Engineer: The target is a STAS domain-containing protein from a Verrucomicrobiota bacterium, possibly just one domain of it, and the binder is an 88-residue minibinder.

Target sequence: MTADPMFEVRSDTVRNLVRIRYLGHVTAAGMKACRAQVETQLPAMRAGFTVLTDLSGLESMDLDCVGHLTRIMDLSRAKGIGTVVRVIPDPSKDIGFKILSIIHYRRGVKIVTCDTLAAAERALKAPAR

Starting binder: QKISWADFMLRILDELDKRLKRKNIDLDVEDIKELLELFREFLKEFKGKVKNHDDDDREREIIITLLTKIIILRKKLQKILKEKQKKQ

Computed backbone of the complex, before any changes:
């Protein structure tokens, strides 16, 4: 099959970073699989780790993805996530993720929203401020 | 079946509404203030879009639905905020 993957999850233990990328339409089964990969990679992270989520290629997702997405957030909080970096070209679409972040991360997690991956990469290199 | 960004947003608002109906609301005063500020920002942006989309009835209908739900949730959050500030 020639279809691109719906998601990619990669971890970088040296940088204490998990990268998540969504592409096209993400099905509920796809989000569940993404959740499973995050679960396998979180033990290698240290408290204060960063999650970079690239939403620039995301067109849509199944309604039932929300439950899996919120579980990813809860697992990350339990592991001690320190920073979330989101790449979302249309900032009006970030409002829903901001609501979920308040509900699931509460205060104590730094949220950085960028409109490009390049801006997000620059934010990852900057000291925590 | 593909779900539009608006349906994603509506699902998130429903999740918030469920959380606000719990006996023990696990949101403090600052969380609620942050949500209210996000709602103010959303309302400002999307009321302009209602005015400017005369030729797209479906987009207009979706935006009106979102605005309606946000107005209702804003009122619930304001009530909860007042109750928490009274106890503190």
């Amino acid at each position: 099959m020639t279809a691109d993957p719906m998601f990619e999850v990669r971890s970088d233990t040296v940088r204490n970073l998990v990268r998540i990328r969504y592409l096209g339409h993400v099905t509920a089964a796809g989000m569940k699989a993404c959740r499973a990969q995050v679960e396998t990679q979180l033990p290698a992270m240290r408290a204060g780790f960063t999650v970079l989520t690239d939403l620039s290629g995301l067109e849509s997702m199944d309604l039932d993805c929300v439950g899996h997405l919120t579980r990813i957030m809860d697992l990350s909080r339990a592991k001690g996530i320190g920073t979330v970096v989101r790449v979302i070209p249309d900032p009006s679409k970030d409002i829903g993720f901001k609501i979920l972040s308040i509900i699931h991360y509460r205060r104590g997690v730094k949220i950085v929203t960028c409109d490009t991956l390049a801006a997000a990469e620059r934010a990852l290199k900057a000291p925590a401020r | 079946q593909k779900i539009s960004w608006a349906d994603f947003m509506l699902r998130i608002l429903d999740e918030l509404d469920k959380r606000l109906k719990r006996k023990n609301i696990d949101l403090d005063v600052e969380d609620i203030k942050e949500l209210l500020e996000l709602f103010r920002e959303f309302l400002k942006e999307f009321k302009g879009k209602v005015k400017n989309h005369d030729d797209d009835d479906r987009e207009r209908e979706i935006i009106i639905t979102l605005l309606t739900k946000i107005i209702i949730l804003r009122k619930k959050l304001q009530k909860i905020l007042k109750e928490k500030q009274k106890k503190q």

Where is the site?

Analyst: It spans target L58 to V66 and S92 to R107, with a helical stretch of nonpolar side chains ending near the loop arginines R106 and R107. The binder's first two helices and nearby loops lie against it. All structures and binding outcomes here are computed predictions, not measurements.

Engineer: With the starting binder as the incumbent, how do I3V and D28S affect recognition?

Analyst: Predicted recognition is essentially the same, so the incumbent stays. In the binder's loops, the shorter V3 keeps target L63 but loses M61, and S28 gives up salt bridges to target R106 and R107. Those contacts seem dispensable here.

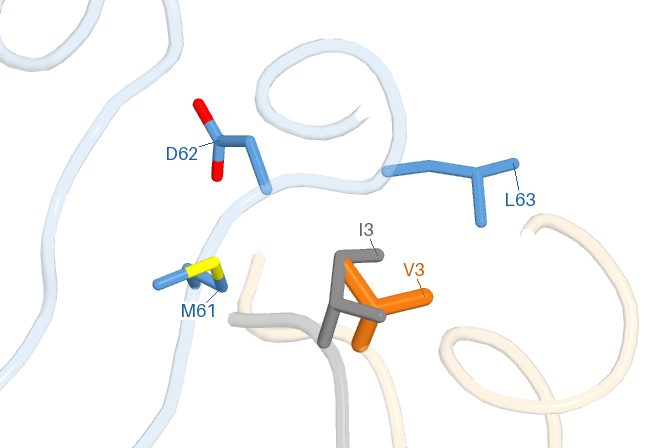
I3V beside target M61, D62 and L63, with the old side chain gray, the new one orange and target residues blue. In every panel, a dashed line is a polar contact in that particular model; the text follows the consensus of the predictions, so the two can differ.

Engineer: Do L38A and F46H make the binder less effective?

Analyst: Yes, in the model. Binder L38, in helix 2, rests against target K98, I99 and I102, whereas alanine only grazes I95 and K98. Lost nonpolar packing is the likely cost, though position 46, with no steady target contact either way, may contribute.

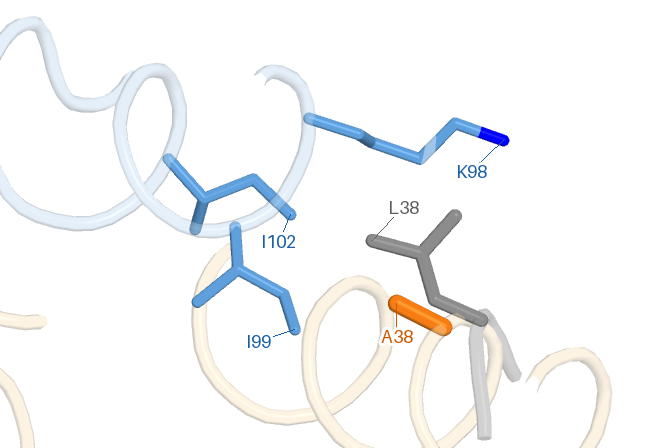
L38A with target K98, I99 and I102.

Engineer: Is binding gained or reduced with L27F and F42W?

Analyst: Predicted binding is reduced. Binder loop residue 27 still meets target I103, while W42 in helix 2 adds target I99 to its I95 contact. The contacts alone don't explain the decline.

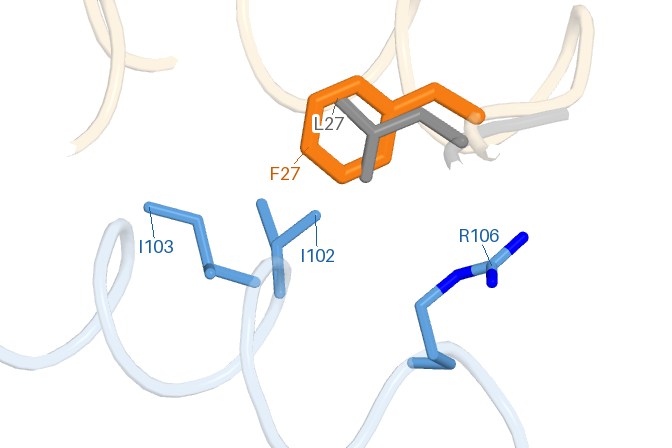
L27F with target I102, I103 and R106.

Engineer: What do L27A and F39Y do to recognition?

Analyst: It suffers greatly in the prediction, which finds no reliable bound arrangement. Binder L27 and F39 touch target I103 and I99 in the incumbent. Trimming one and adding a hydroxyl to the other may disturb that packing, but the new contacts are unknown.

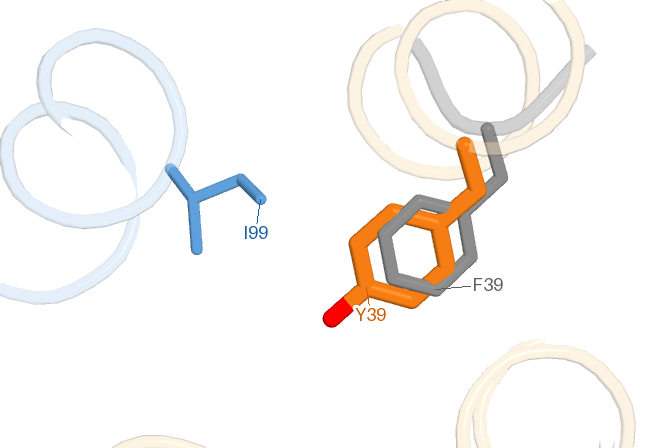
F39Y with target I99.

Engineer: Is the binder less effective with D7E, F39Y and F42W?

Analyst: Yes, it is predicted to be. Binder E7, like D7, hardly reaches target L63, and Y39 keeps target I99. W42 spreads over target I95, G96 and I99, while binder I12 loses I99. Both tryptophan-42 mutants fare worse, which suggests crowding without isolating it.

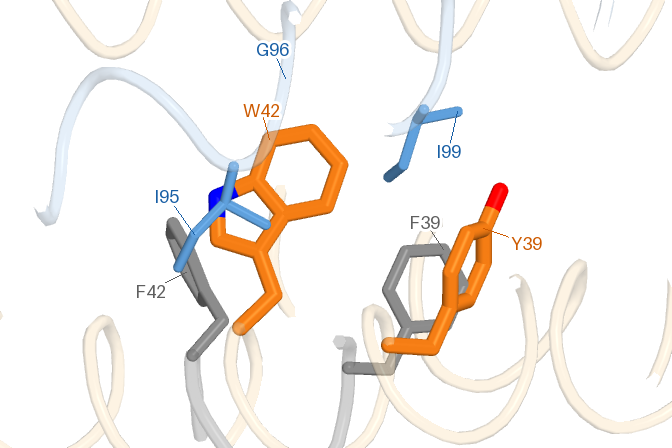
F42W and F39Y with target I95, G96 and I99.

Engineer: Do M9W, R19H and L38E gain or lose binding?

Analyst: They lose predicted binding. In helix 1, W9 shifts from target G96 to K93 and I95, and H19 retains target I103. E38 forms a salt bridge with target K98 but abandons I99 and I102. As with alanine, losing that greasy contact is a plausible cost.

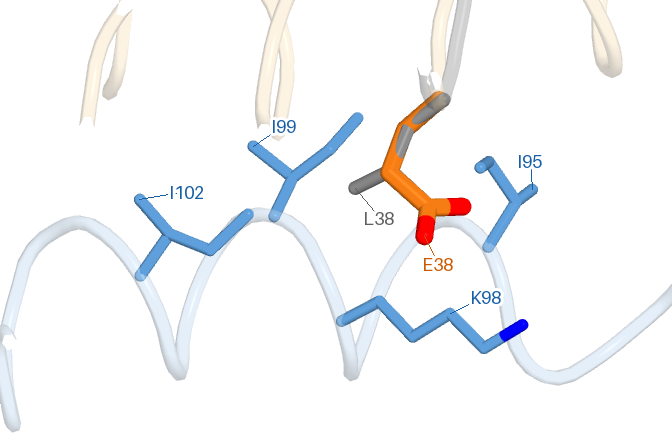
L38E with target I95, K98, I99 and I102.

Engineer: How does recognition respond to F8E and L13K?

Analyst: Modelled recognition falls sharply. Binder F8, in helix 1, nestles against target M61, V66 and F97, but glutamate only brushes F97. K13 loses leucine's faint contact with target I99. A charge probably suits that nonpolar patch poorly, though lysine could also unsettle the binder's helix.

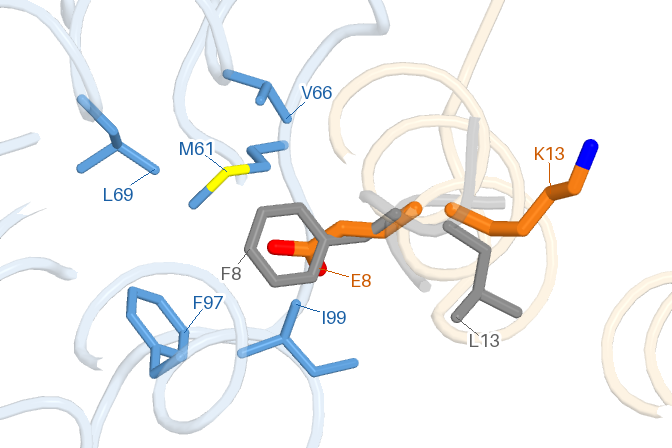
F8E and L13K with target M61, V66, L69, F97 and I99.

Engineer: Do R11W and K49V render the binder less effective?

Analyst: Yes, by prediction. W11 keeps target L63 and V66 and adds T70, but binder F8 loses target M61. V49 drops a marginal contact with target S92. The bulky ring may gain its contact at its neighbor's expense.

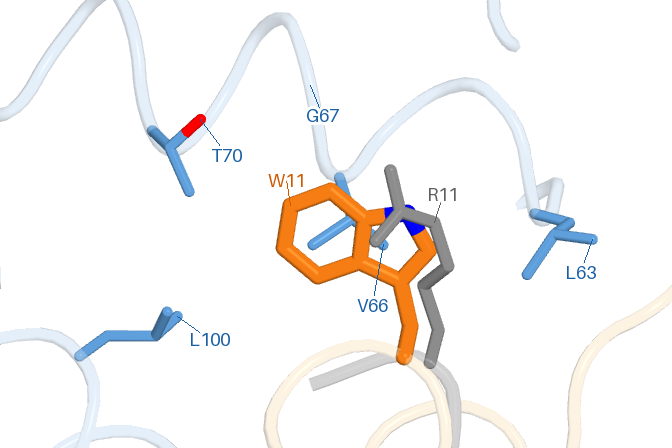
R11W with target L63, V66, G67, T70 and L100.

Engineer: Is binding gained or reduced with R11K and D31E?

Analyst: Predicted binding is gained, and this mutant becomes the incumbent. K11 preserves the contacts with target L63 and V66. In helix 2, E31 keeps target I102 and the R106 salt bridge, and now also touches target R107 and hydrogen-bonds to its backbone. Glutamate's extra reach may help, though the replacements aren't separated.

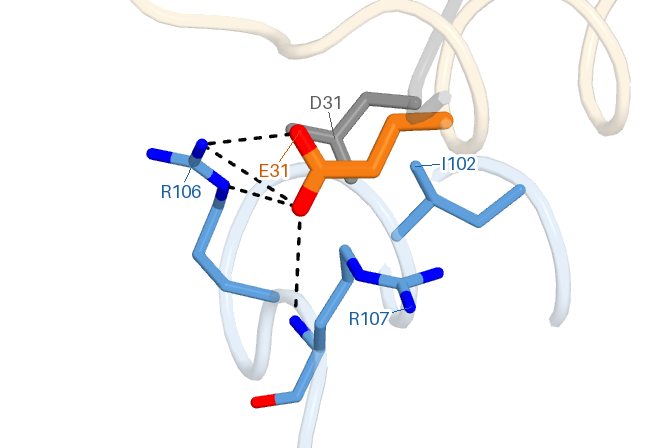
D31E with target I102, R106 and R107.

Engineer: What is the effect of E31M and F39I on recognition?

Analyst: It looks essentially the same in the model, and the incumbent stays. M31 lies against target I102, R106 and R107 without the salt bridge or hydrogen bond, and I39 lets go of target I99. Perhaps methionine's packing makes up for the missing charge.

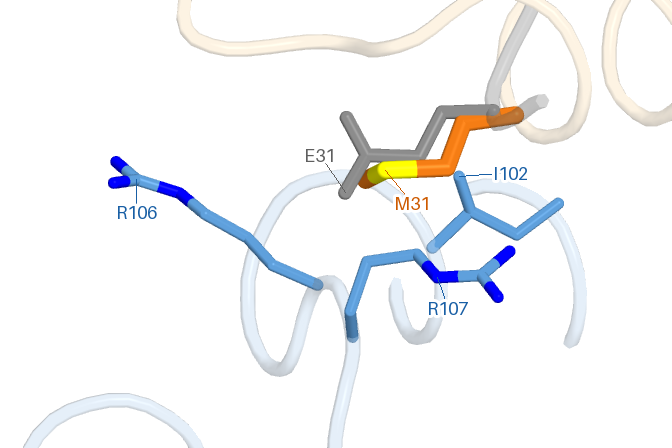
E31M with target I102, R106 and R107.

Engineer: Do I12V and L27F make the binder less effective?

Analyst: No, more effective as predicted, and both enter the incumbent. The smaller V12, in helix 1, retains target G96, I99 and L100. Binder L27 only skims target R106 in the previous incumbent, whereas F27 covers I102, I103 and R106. The binder's first loop also gains backbone hydrogen bonds to target M61 and L63. L27F fares worse alongside F42W, so its surroundings seem to matter.

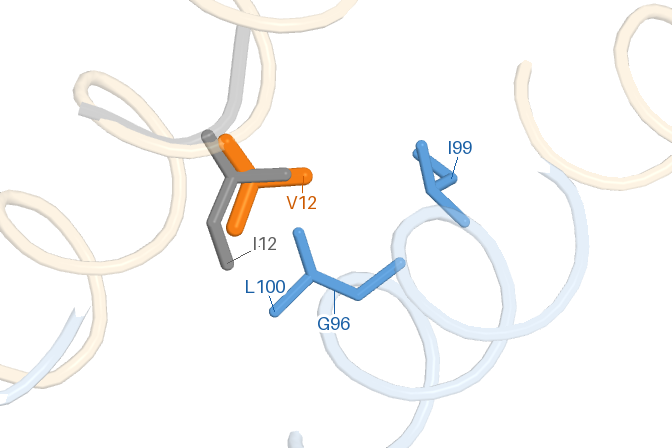
I12V with target G96, I99 and L100.

Engineer: Is binding gained or reduced with E31D and L35Y?

Analyst: Greatly reduced, in the prediction. Binder D31 keeps target I102 but loses R107 and the R106 salt bridge. Y35, in helix 2, touches target I99 and I102 as leucine does, yet distant contacts at the binder's N-terminus disappear. Aspartate makes that bridge in the starting design, so I suspect tyrosine's bulk shifts the fit.

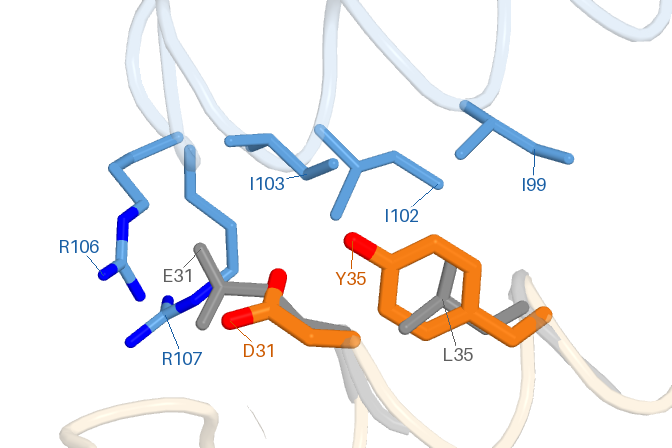
E31D and L35Y with target I99, I102, I103, R106 and R107.

Engineer: How do S4V, F42L and I70A affect recognition?

Analyst: Predicted recognition improves, and all three join the incumbent. Binder positions 4, in the first loop, and 70, in helix 3, have no steady target contact before or after. L42 keeps target I95. A compact nonpolar residue may fit better there, but the contacts don't account for the gain.

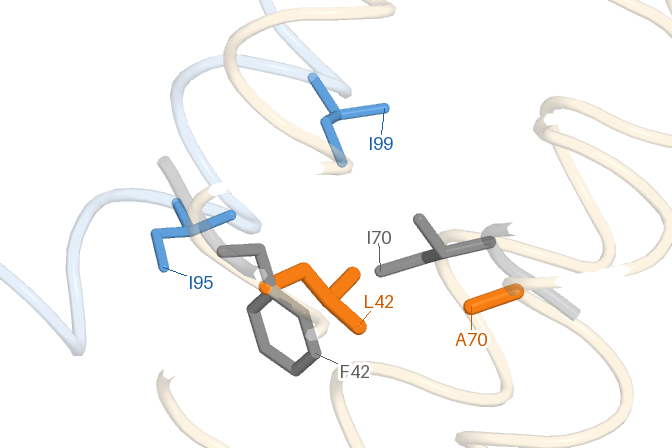
F42L and I70A with target I95 and I99.

Engineer: Do Q1D and D7K leave the binder less effective?

Analyst: No, about equally effective in the model, so neither is kept. Binder position 1 still has no steady partner. K7 moves onto target L63 as binder K11 leaves it, apparently an even trade.

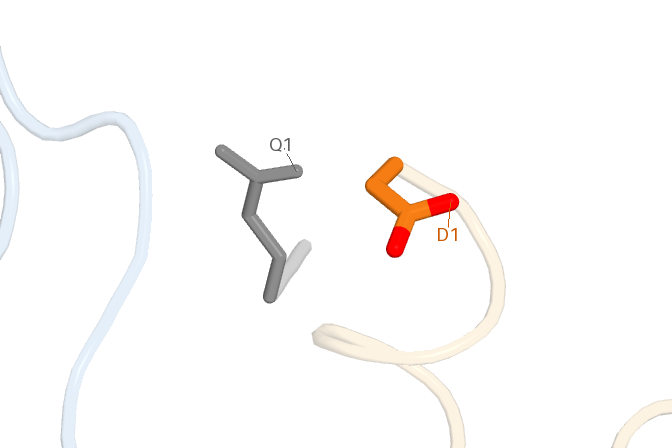
Q1D, with the old binder laid onto the new pose and no target residue close enough to draw.

Engineer: Is binding gained or reduced with I3V and W5E?

Analyst: Neither; predicted binding is about level, and the incumbent stands. V3 loses target S60 and M61. Binder W5, in helix 1, touches target L58, K93 and F97, while glutamate scarcely reaches K93. This edge seems tolerant, despite the lost packing.

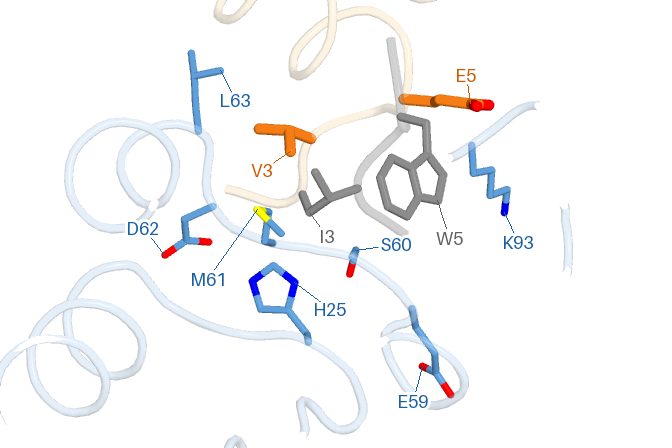
W5E and I3V with target H25, E59, S60, M61, D62, L63 and K93.

Engineer: What happens to recognition with F8N, E31L and E45Q?

Analyst: It suffers in the prediction. Binder F8 contacts target M61, V66, G96, F97 and L100, whereas asparagine makes only glancing contacts. L31 retains packing but loses the salt bridge to target R106, and Q45, in helix 2, loses the hydrogen bond to target S92. Given the F8E mutant, the missing ring is my main suspect.

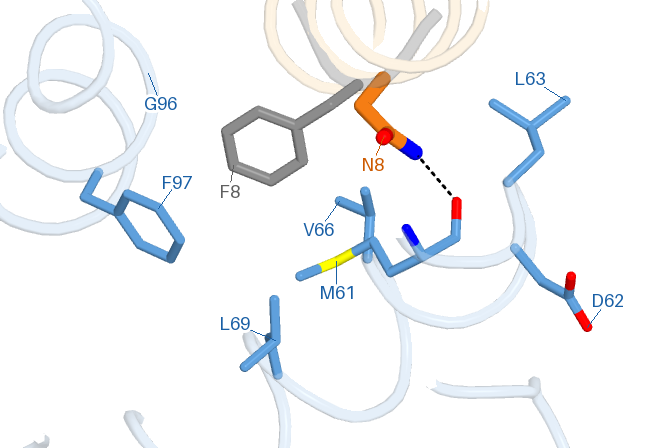
F8N with target M61, D62, L63, V66, L69, G96 and F97.

Engineer: Do R19K and E41K render the binder less effective?

Analyst: No, the model rates it about the same, and the incumbent stays. K19 still touches target I103 but loses arginine's hydrogen bond to its backbone. K41, in helix 2, largely withdraws from target I95. Neither interaction appears essential.

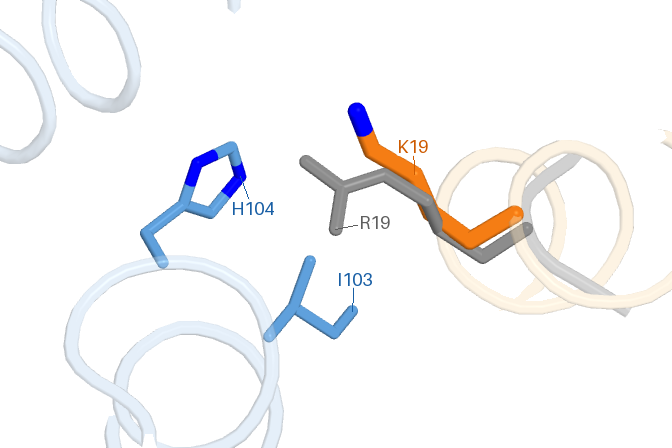
R19K with target I103 and H104.

Engineer: Do D28T and E45I gain or lose binding?

Analyst: Neither, as predicted, so they aren't kept. T28 surrenders the salt bridge to target R107, and I45 touches target S92 without hydrogen-bonding. These polar links at the rim may add little because water competes for them.

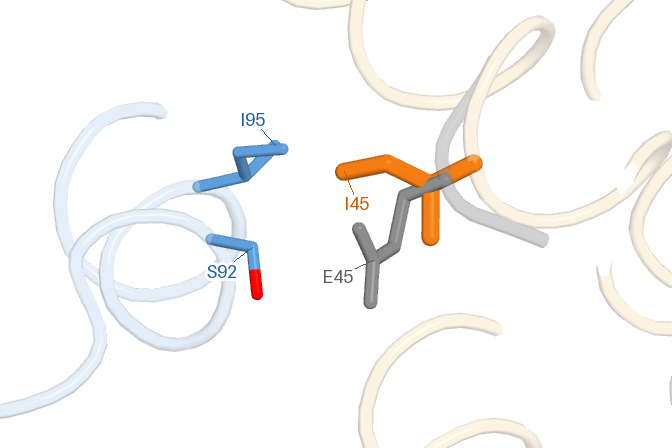
E45I with target S92 and I95.

Engineer: How do K11F, L38M and L42E affect recognition?

Analyst: Predicted recognition suffers badly. F11 keeps target V66 but loses L63. M38 adds target I95 and I102 to leucine's K98 and I99. E42 puts a charge against nonpolar target I95, and binder E45 loses target S92. That charge is a plausible cause, though both mutants with an aromatic residue at 11 also fare worse.

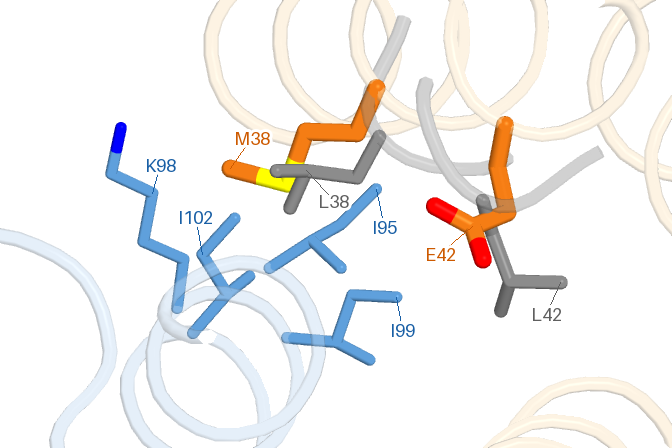
L38M and L42E with target I95, K98, I99 and I102.

Engineer: Which design is best overall?

Analyst: The incumbent carrying S4V, R11K, I12V, L27F, D31E, F42L and I70A. It is predicted to bind far better than the starting design, with a confidently modelled interface.

Final binder: QKIVWADFMLKVLDELDKRLKRKNIDFDVEEIKELLELFRELLKEFKGKVKNHDDDDREREIIITLLTKAIILRKKLQKILKEKQKKQ

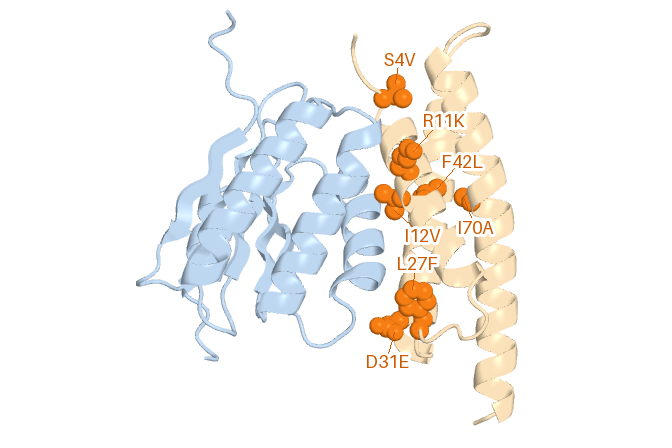
The final complex, with the target pale blue, the binder pale orange and side chains that differ from the start as orange spheres.

Engineer: What does this target want from a binder?

Analyst: The predictions favor well-fitted nonpolar side chains, although the replacements come in groups, so individual roles are inferred. Binder F8 fills the patch around target M61, V66 and F97. Binder V12, L35, L38 and L42 cover the target helix from I95 to I102, and F27 sits by target I102, I103 and R106. The models favor lysine at binder 11 and a long side chain at 31, where glutamate pairs with target R106 and methionine is tolerated. Binder positions 3, 5, 28, 41 and 45 look more forgiving.

The predictions argue against polar residues at binder 8, alanine or glutamate at 38, tryptophan or glutamate at 42, aromatics at 11, and tyrosine at 35 or 39. An extra contact or salt bridge doesn't appear to repay disturbed nonpolar packing.